The target was dihydrofolate reductase from Alphaproteobacteria.

Target sequence: MTPSRSAVRQVIRPSIVLIAAVSENGVIGRANALPWRLKSDMRHFRALTMGKPVVMGRKTYLSIGKPLPGRTNIVVSRDPAFAVAGVLVAGTLTAALEAARGDVLRRGTSETAIIGGAELYAQAMPVADRLEITRVHADIRGDAMFPSVDPAVWREVARKEQAAGPGDDADMTFITYRPAGAGGGSESSAL

Starting minibinder sequence: MSILERARKKAEEIARERGLPPKDVVMVRLAEEGKLYVILFFFIEVDGEEKPVEIKVFVRRLKR

This is the structural model for those sequences.
Amino acid sequence: MTPSRSAVRQVIRPSIVLIAAVSENGVIGRANALPWRLKSDMRHFRALTMGKPVVMGRKTYLSIGKPLPGRTNIVVSRDPAFAVAGVLVAGTLTAALEAARGDVLRRGTSETAIIGGAELYAQAMPVADRLEITRVHADIRGDAMFPSVDPAVWREVARKEQAAGPGDDADMTFITYRPAGAGGGSESSAL
Amino acid sequence: MSILERARKKAEEIARERGLPPKDVVMVRLAEEGKLYVILFFFIEVDGEEKPVEIKVFVRRLKR
Repeated sequence: MTPSRSAVRQVIRPSIVLIAAVSENGVIGRANALPWRLKSDMRHFRALTMGKPVVMGRKTYLSIGKPLPGRTNIVVSRDPAFAVAGVLVAGTLTAALEAARGDVLRRGTSETAIIGGAELYAQAMPVADRLEITRVHADIRGDAMFPSVDPAVWREVARKEQAAGPGDDADMTFITYRPAGAGGGSESSAL
Repeated sequence: MSILERARKKAEEIARERGLPPKDVVMVRLAEEGKLYVILFFFIEVDGEEKPVEIKVFVRRLKR
């Protein structure tokens, strides 16, 4: 290909994927900690996020405790004094998503993962392209909730049952949702 | 002039020297080895492909 030809389209924008583990009663966290141990979900999460930028709030970062290996860690915090070794800190979700877009282009991948918490999930829901929800089959007391998944907006497109194995406190179901109405709508038009 | 404004102006100067007009610049902070940096991201087109450009500006040493 000769230089200066505009021959090939790049990724116009990366897909934004929300990834969360949610109890039967909608809980994603309690008092700065995850209320469960789910080794099977940790493996699922790693598979979904490895090699990609991950965007999270400060409370979620502190709950994890260290940067996730193999992923570009971006923390959203308005606190100008918040700084953590090996972590990019952005003042807004918008800035975090643009930094993530740069990382996607650099890595040659296609997705940005939003991994919590409740405030970021709520802010990102209107711009999300996919939800990867682990439904944790337990009722858990907690104060952080996942936003409602409106069935008029989100269509379940896949699910996989995962019985509790070693290191799992509960059975779980991995559920994938995509926009019901084909929001960017070029893949297969509804007639 | 704030640290962010100085970093932006430095990034724009470097881009100009390279013949690469900056646009859509965003800023993030990075702590590394006891130092605070600001990273400026912007995007350029090279041979029909959009590419990120990162400019890392030292800000100050972090207190222990």

All structures and effects described here came from computation, not from experiment.

My read on V28L+L36W+D47Y was a large loss in predicted affinity. The variant could not be placed reliably on the target. Binder V28, in the first strand, had rested against target L88 and A90, while L36 only grazed target A83 and loop residue D47 made no lasting contact. Leucine may have been too long for the space at 28, though the other replacements could also have contributed. The starting design remained the baseline.

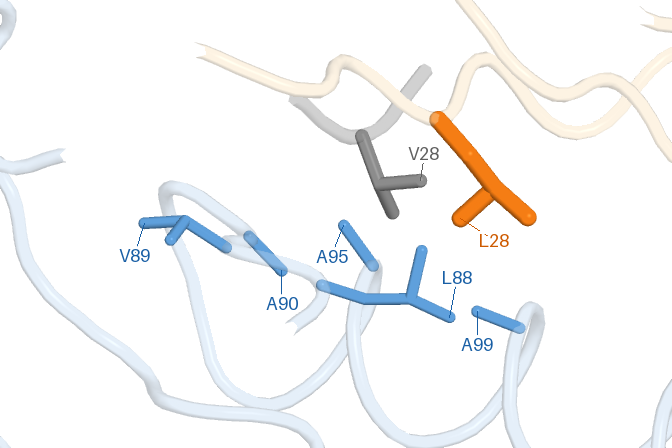
V28L overlaid on the baseline's pose near target L88, V89 and A90, with the old side chain gray, the new one orange and target residues blue. In every panel, a dashed line is a polar contact in that particular model; a bond that most other predictions lack is treated as absent in the text.

The L4F+F41I+P52A variant was evaluated next, and the predicted verdict was beneficial. In the binder's second strand, I41 kept the contact F41 had made with target A99. In the third, A52 still lay against target G102 but lacked the proline's contact with L105. Position 4, in the helix, made no regular contact either way. Alanine generally suits a strand better than proline, which might have helped, but no added contact explained the gain. All three were carried forward.

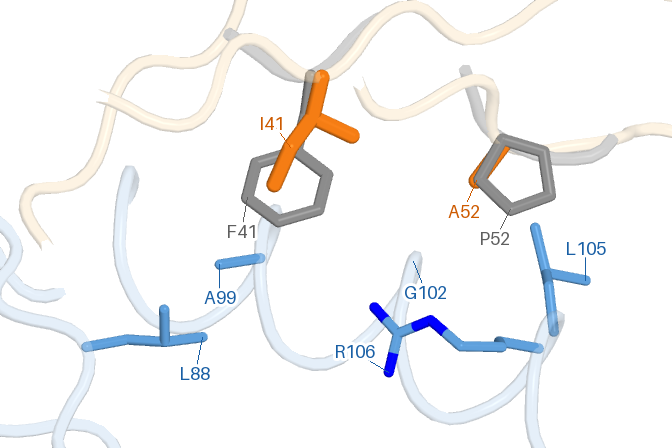
P52A and F41I beside target A99, G102 and L105.

F4M+R29E+E50N+A52L yielded a binder expected to grip far less firmly than the baseline, with no dependable bound structure. Binder R29 had hydrogen-bonded to the backbone of target D79 and F82, and glutamate cannot donate such bonds. E50N removed the charge behind a salt bridge to target R101, and A52L added bulk opposite G102. Any of these could have been costly, and all four replacements were dropped.

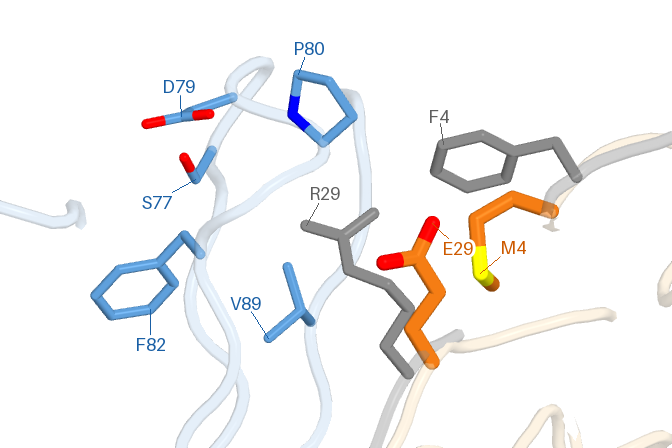
R29E and F4M with target D79, P80, F82 and V89.

Benchmarked against the baseline, R29K+L30I ranked higher for predicted binding. Binder K29 kept the hydrogen bonds to the backbone of target D79 and F82 and added one to P80, in place of arginine's packing there. Its main-chain pairing with target V89 persisted. I30 touched target V87 as well as G86 and L88, and its branched side chain is well suited to a strand. The pair became the baseline, with the credit undivided.

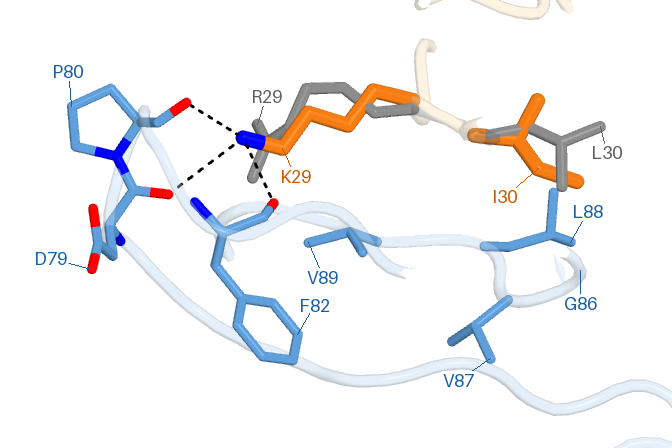
R29K and L30I among target D79, P80, F82, V87 and L88.

The computed outcome for V26R+E45Y, relative to the baseline, was a large loss. No clear binding position emerged. Binder V26 had packed against target E98, whereas E45 had no consistent partner. Arginine might seem a match for that glutamate, but target R101 lay nearby, and a long, charged side chain may have fitted poorly where valine had sat. Neither replacement was kept.

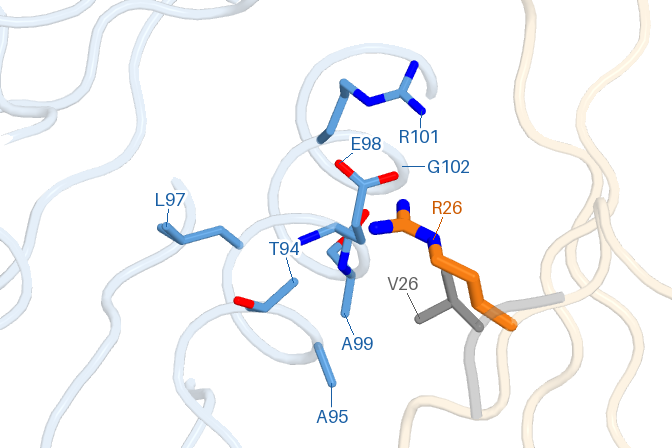
V26R overlaid on the baseline's pose near target A95, E98 and R101.

With A31K+A52T+E54F, the binder was predicted to hold the target much less firmly, and its placement became uncertain. Binder A31 had nestled against target A83 and V84 while forming a main-chain hydrogen bond with G86, a setting that probably left little room for lysine. A52T enlarged the residue facing target G102, and E54F removed an acid near that arginine-rich helix. The baseline stood.

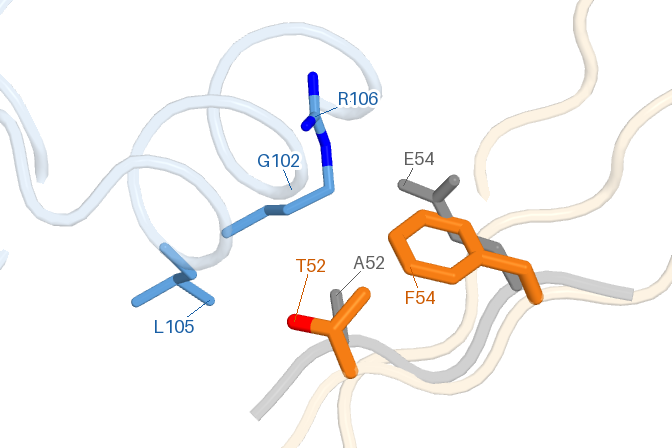
E54F and A52T overlaid on the baseline's pose beside target G102, L105 and R106.

My read on K29Q+I30E was a steep drop in predicted affinity. The modelled complex lacked a trustworthy arrangement. Glutamine can donate hydrogen bonds, but it lacks the charge and reach with which binder K29 had met the backbone of target D79, P80 and F82. I30E put a charge against target G86, V87 and L88, where a hydrophobic side chain had been. Both were discarded.

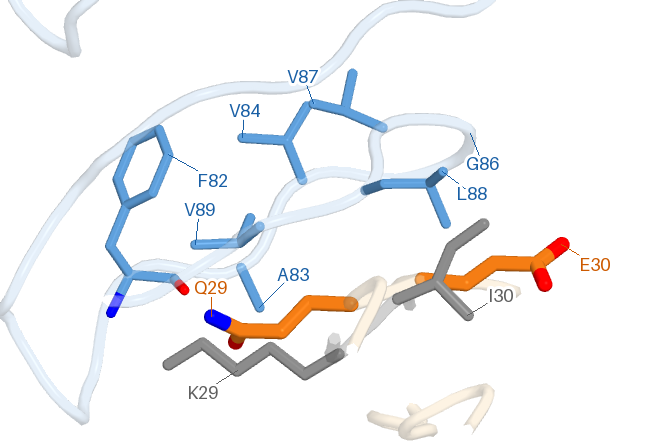
K29Q and I30E overlaid on the baseline's pose near target F82, V87, L88 and V89.

For P21T+K29R, the computed verdict was inconsequential. Binder R29 again bonded to the backbone of target D79 and F82 and packed against P80, while binder V28 lost its contact with target V89. Loop position 21 stayed clear of the target. Arginine and lysine thus looked roughly interchangeable at 29, which suggested that I30 had mattered in the earlier gain. The baseline kept P21 and K29.

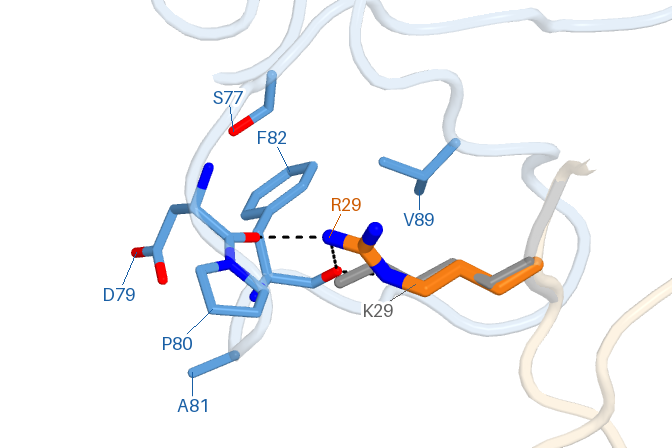
K29R beside target D79, P80, F82 and V89.

R8K+E33K+V57E yielded a binder modelled as gripping more firmly than the baseline. These positions, in the binder's helix, a loop and the third strand respectively, had no sustained target contact before or after, so the contacts did not account for the improvement. All three entered the baseline.

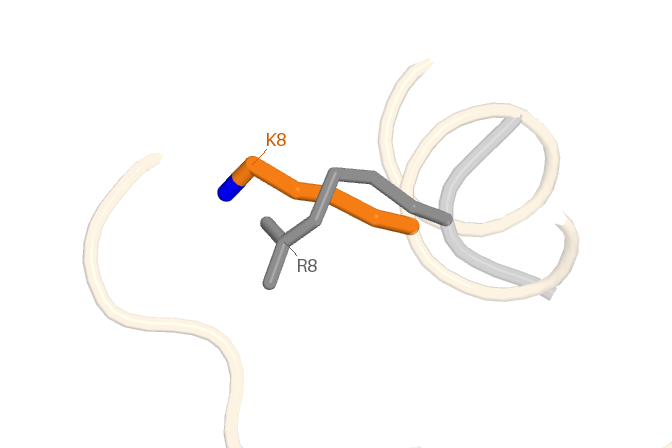
R8K, with no target residue close enough to be drawn.

Against that baseline, F4R+K29Q+E32D+K51R ranked far lower for predicted binding. It found no convincing position on the target. Binder F4 had only brushed target V89 and G91, K51 had only brushed L105, and E32 had no regular partner. K29 was the one substantial contact replaced. This second setback with glutamine pointed to a need for a long, basic side chain there, although K29Q was never tested alone. Nothing was retained.

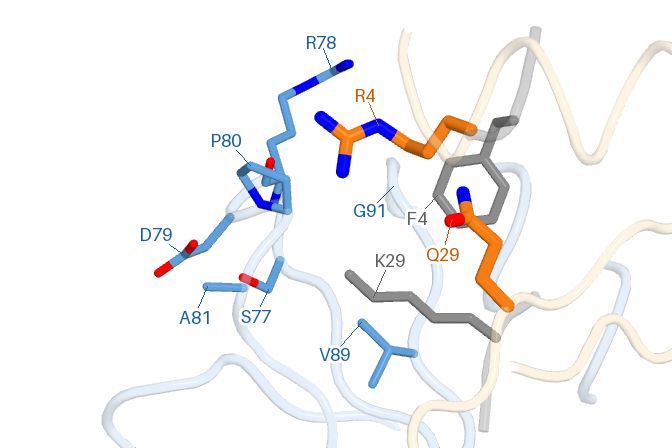
K29Q and F4R overlaid on the baseline's pose near target D79, P80, V89 and G91.

The predicted outcome for F4H+I30V+F43Y+E54K was a heavy loss against the baseline. Some contacts were added: binder H4 met target P80, and Y43 hydrogen-bonded to the backbone of target E98 and G102 while keeping the phenylalanine's packing. However, V30 no longer reached target G86, binder E50 lost its packing on target L105, and K54 placed a positive charge close to target R106. Repulsion and thinner packing plausibly outweighed the new bonds, and the set was dropped.

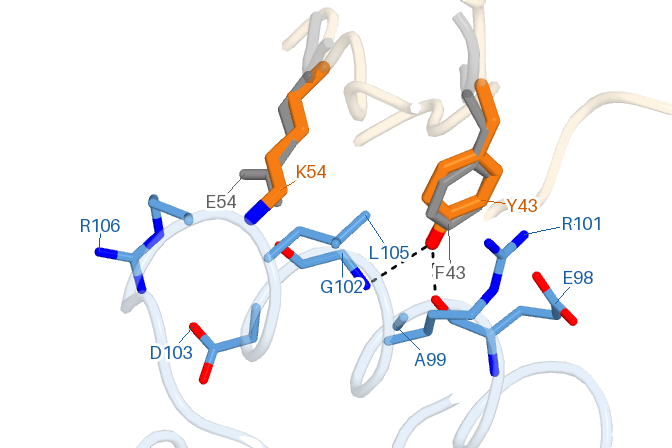
F43Y and E54K with target E98, G102, L105 and R106.

With I3E+S24 and S25 replacing D24 and V25, plus K29R (I3E+D24S+V25S+K29R), the binder was expected to hold the target more firmly. Positions 3, 24 and 25 made no persistent contact, and binder R29 resumed its usual bonds to target D79 and F82. Binder F43 gained target E98, but V28 lost its contact with L88 and A31 lost its packing on A83 and V84. These shifts offered no clear explanation. Since K29R had earlier been part of a neutral variant, the other three may have helped indirectly. All four were carried forward.

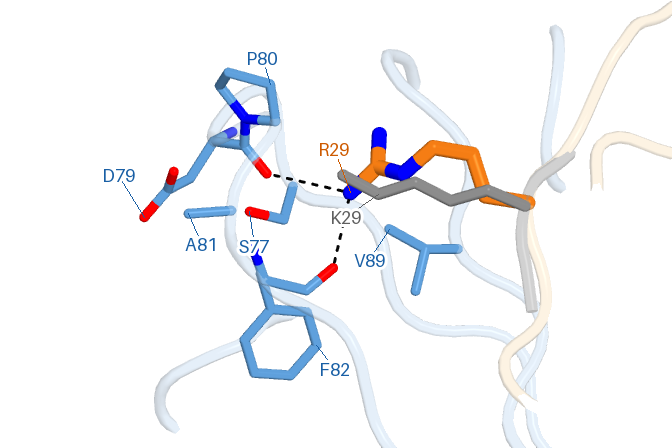
K29R near target S77, D79, P80 and F82.

My read on V28F+R29H was a major loss in predicted affinity. The binder no longer settled into a credible position. Binder V28 had fitted against target V89 and A90, and this was the second enlargement there to accompany a large loss. Histidine, shorter than arginine and mostly uncharged, probably could not reproduce the bonds to the backbone of target D79 and F82. The baseline was unchanged.

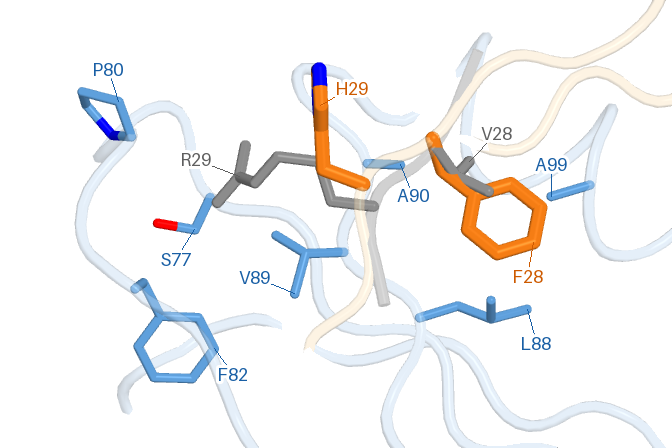
R29H and V28F overlaid on the baseline's pose near target P80, F82, V89 and A90.

On P21T+L40M, the predicted verdict was beneficial. Neither binder position, one in a loop and one in the second strand, engaged the target before or after. Elsewhere, binder F4 gained a contact with target P80 and A31 regained A83, while F43 lost E98. A small change in how the binder sat may have been responsible. P21T had previously appeared in a neutral variant, which hinted at L40M without isolating it. Both joined the baseline.

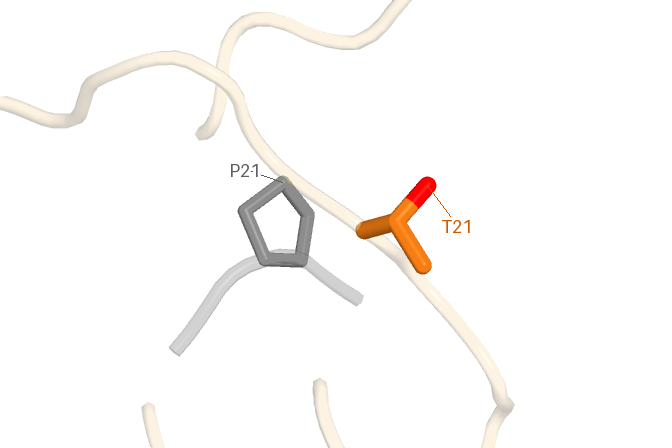
P21T, with no target residue near enough to be shown.

M27F+I41F+A52P yielded a binder predicted to grip far less firmly than the baseline. Binder F27 merely skimmed target A95, and F41 touched A99 just as isoleucine had. P52 kept target L105 but lost G102, and binder E50 also lost its packing on L105. Two of these replacements reversed parts of an earlier gain, supporting I41 and A52 as a pair, although M27F could have shared the blame. None was kept.

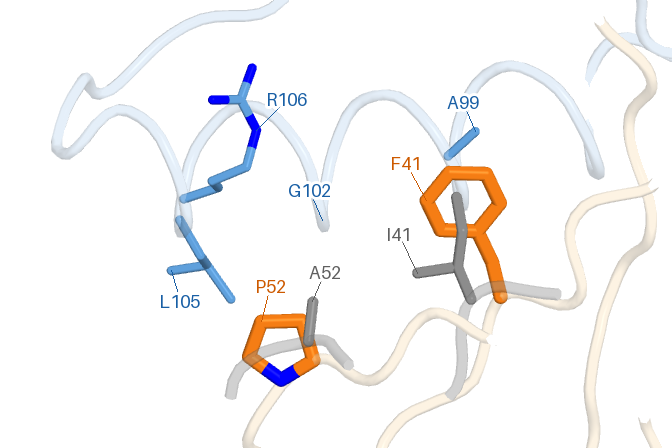
A52P and I41F beside target A99, G102 and L105.

The best design overall was the baseline established by P21T+L40M, which had a confidently modelled interface and ranked far above the start for predicted binding.

Final sequence: MSEFERAKKKAEEIARERGLTPKSSVMVRIAEKGKLYVIMIFFIEVDGEEKAVEIKEFVRRLKR

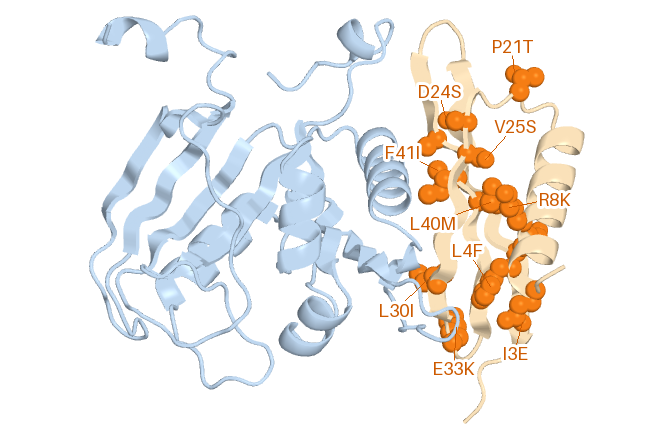
The whole final complex, with the target pale blue, the binder pale orange and side chains that differ from the start as orange spheres.

The predictions favored a binder whose first strand paired with the target, through main-chain hydrogen bonds from binder 29 to target V89 and from binder 31 to target G86. Position 29 suited arginine or lysine, reaching the backbone of the target's D79–F82 loop. Around it, compact hydrophobic binder residues did best: V26 against target A95 and E98, V28 against V89 and A90, I30 across G86 to L88, and A31 against A83 and V84.

Along the target's helix, the predictions favored binder I41 on A99, F43 across R101, G102 and L105, and a small A52 opposite G102. Acidic binder residues E50 and E54 completed that patch with salt bridges to target R101 and R106.

The changes to avoid appeared to be extra bulk at binder 26, 28, 31 or 52, an acid at 30, glutamate, glutamine or histidine at 29, and loss or reversal of the negative charges at 50 and 54. Each was tested alongside other replacements, so these cautions remained inferences, and several predicted gains came from positions that never touched the target.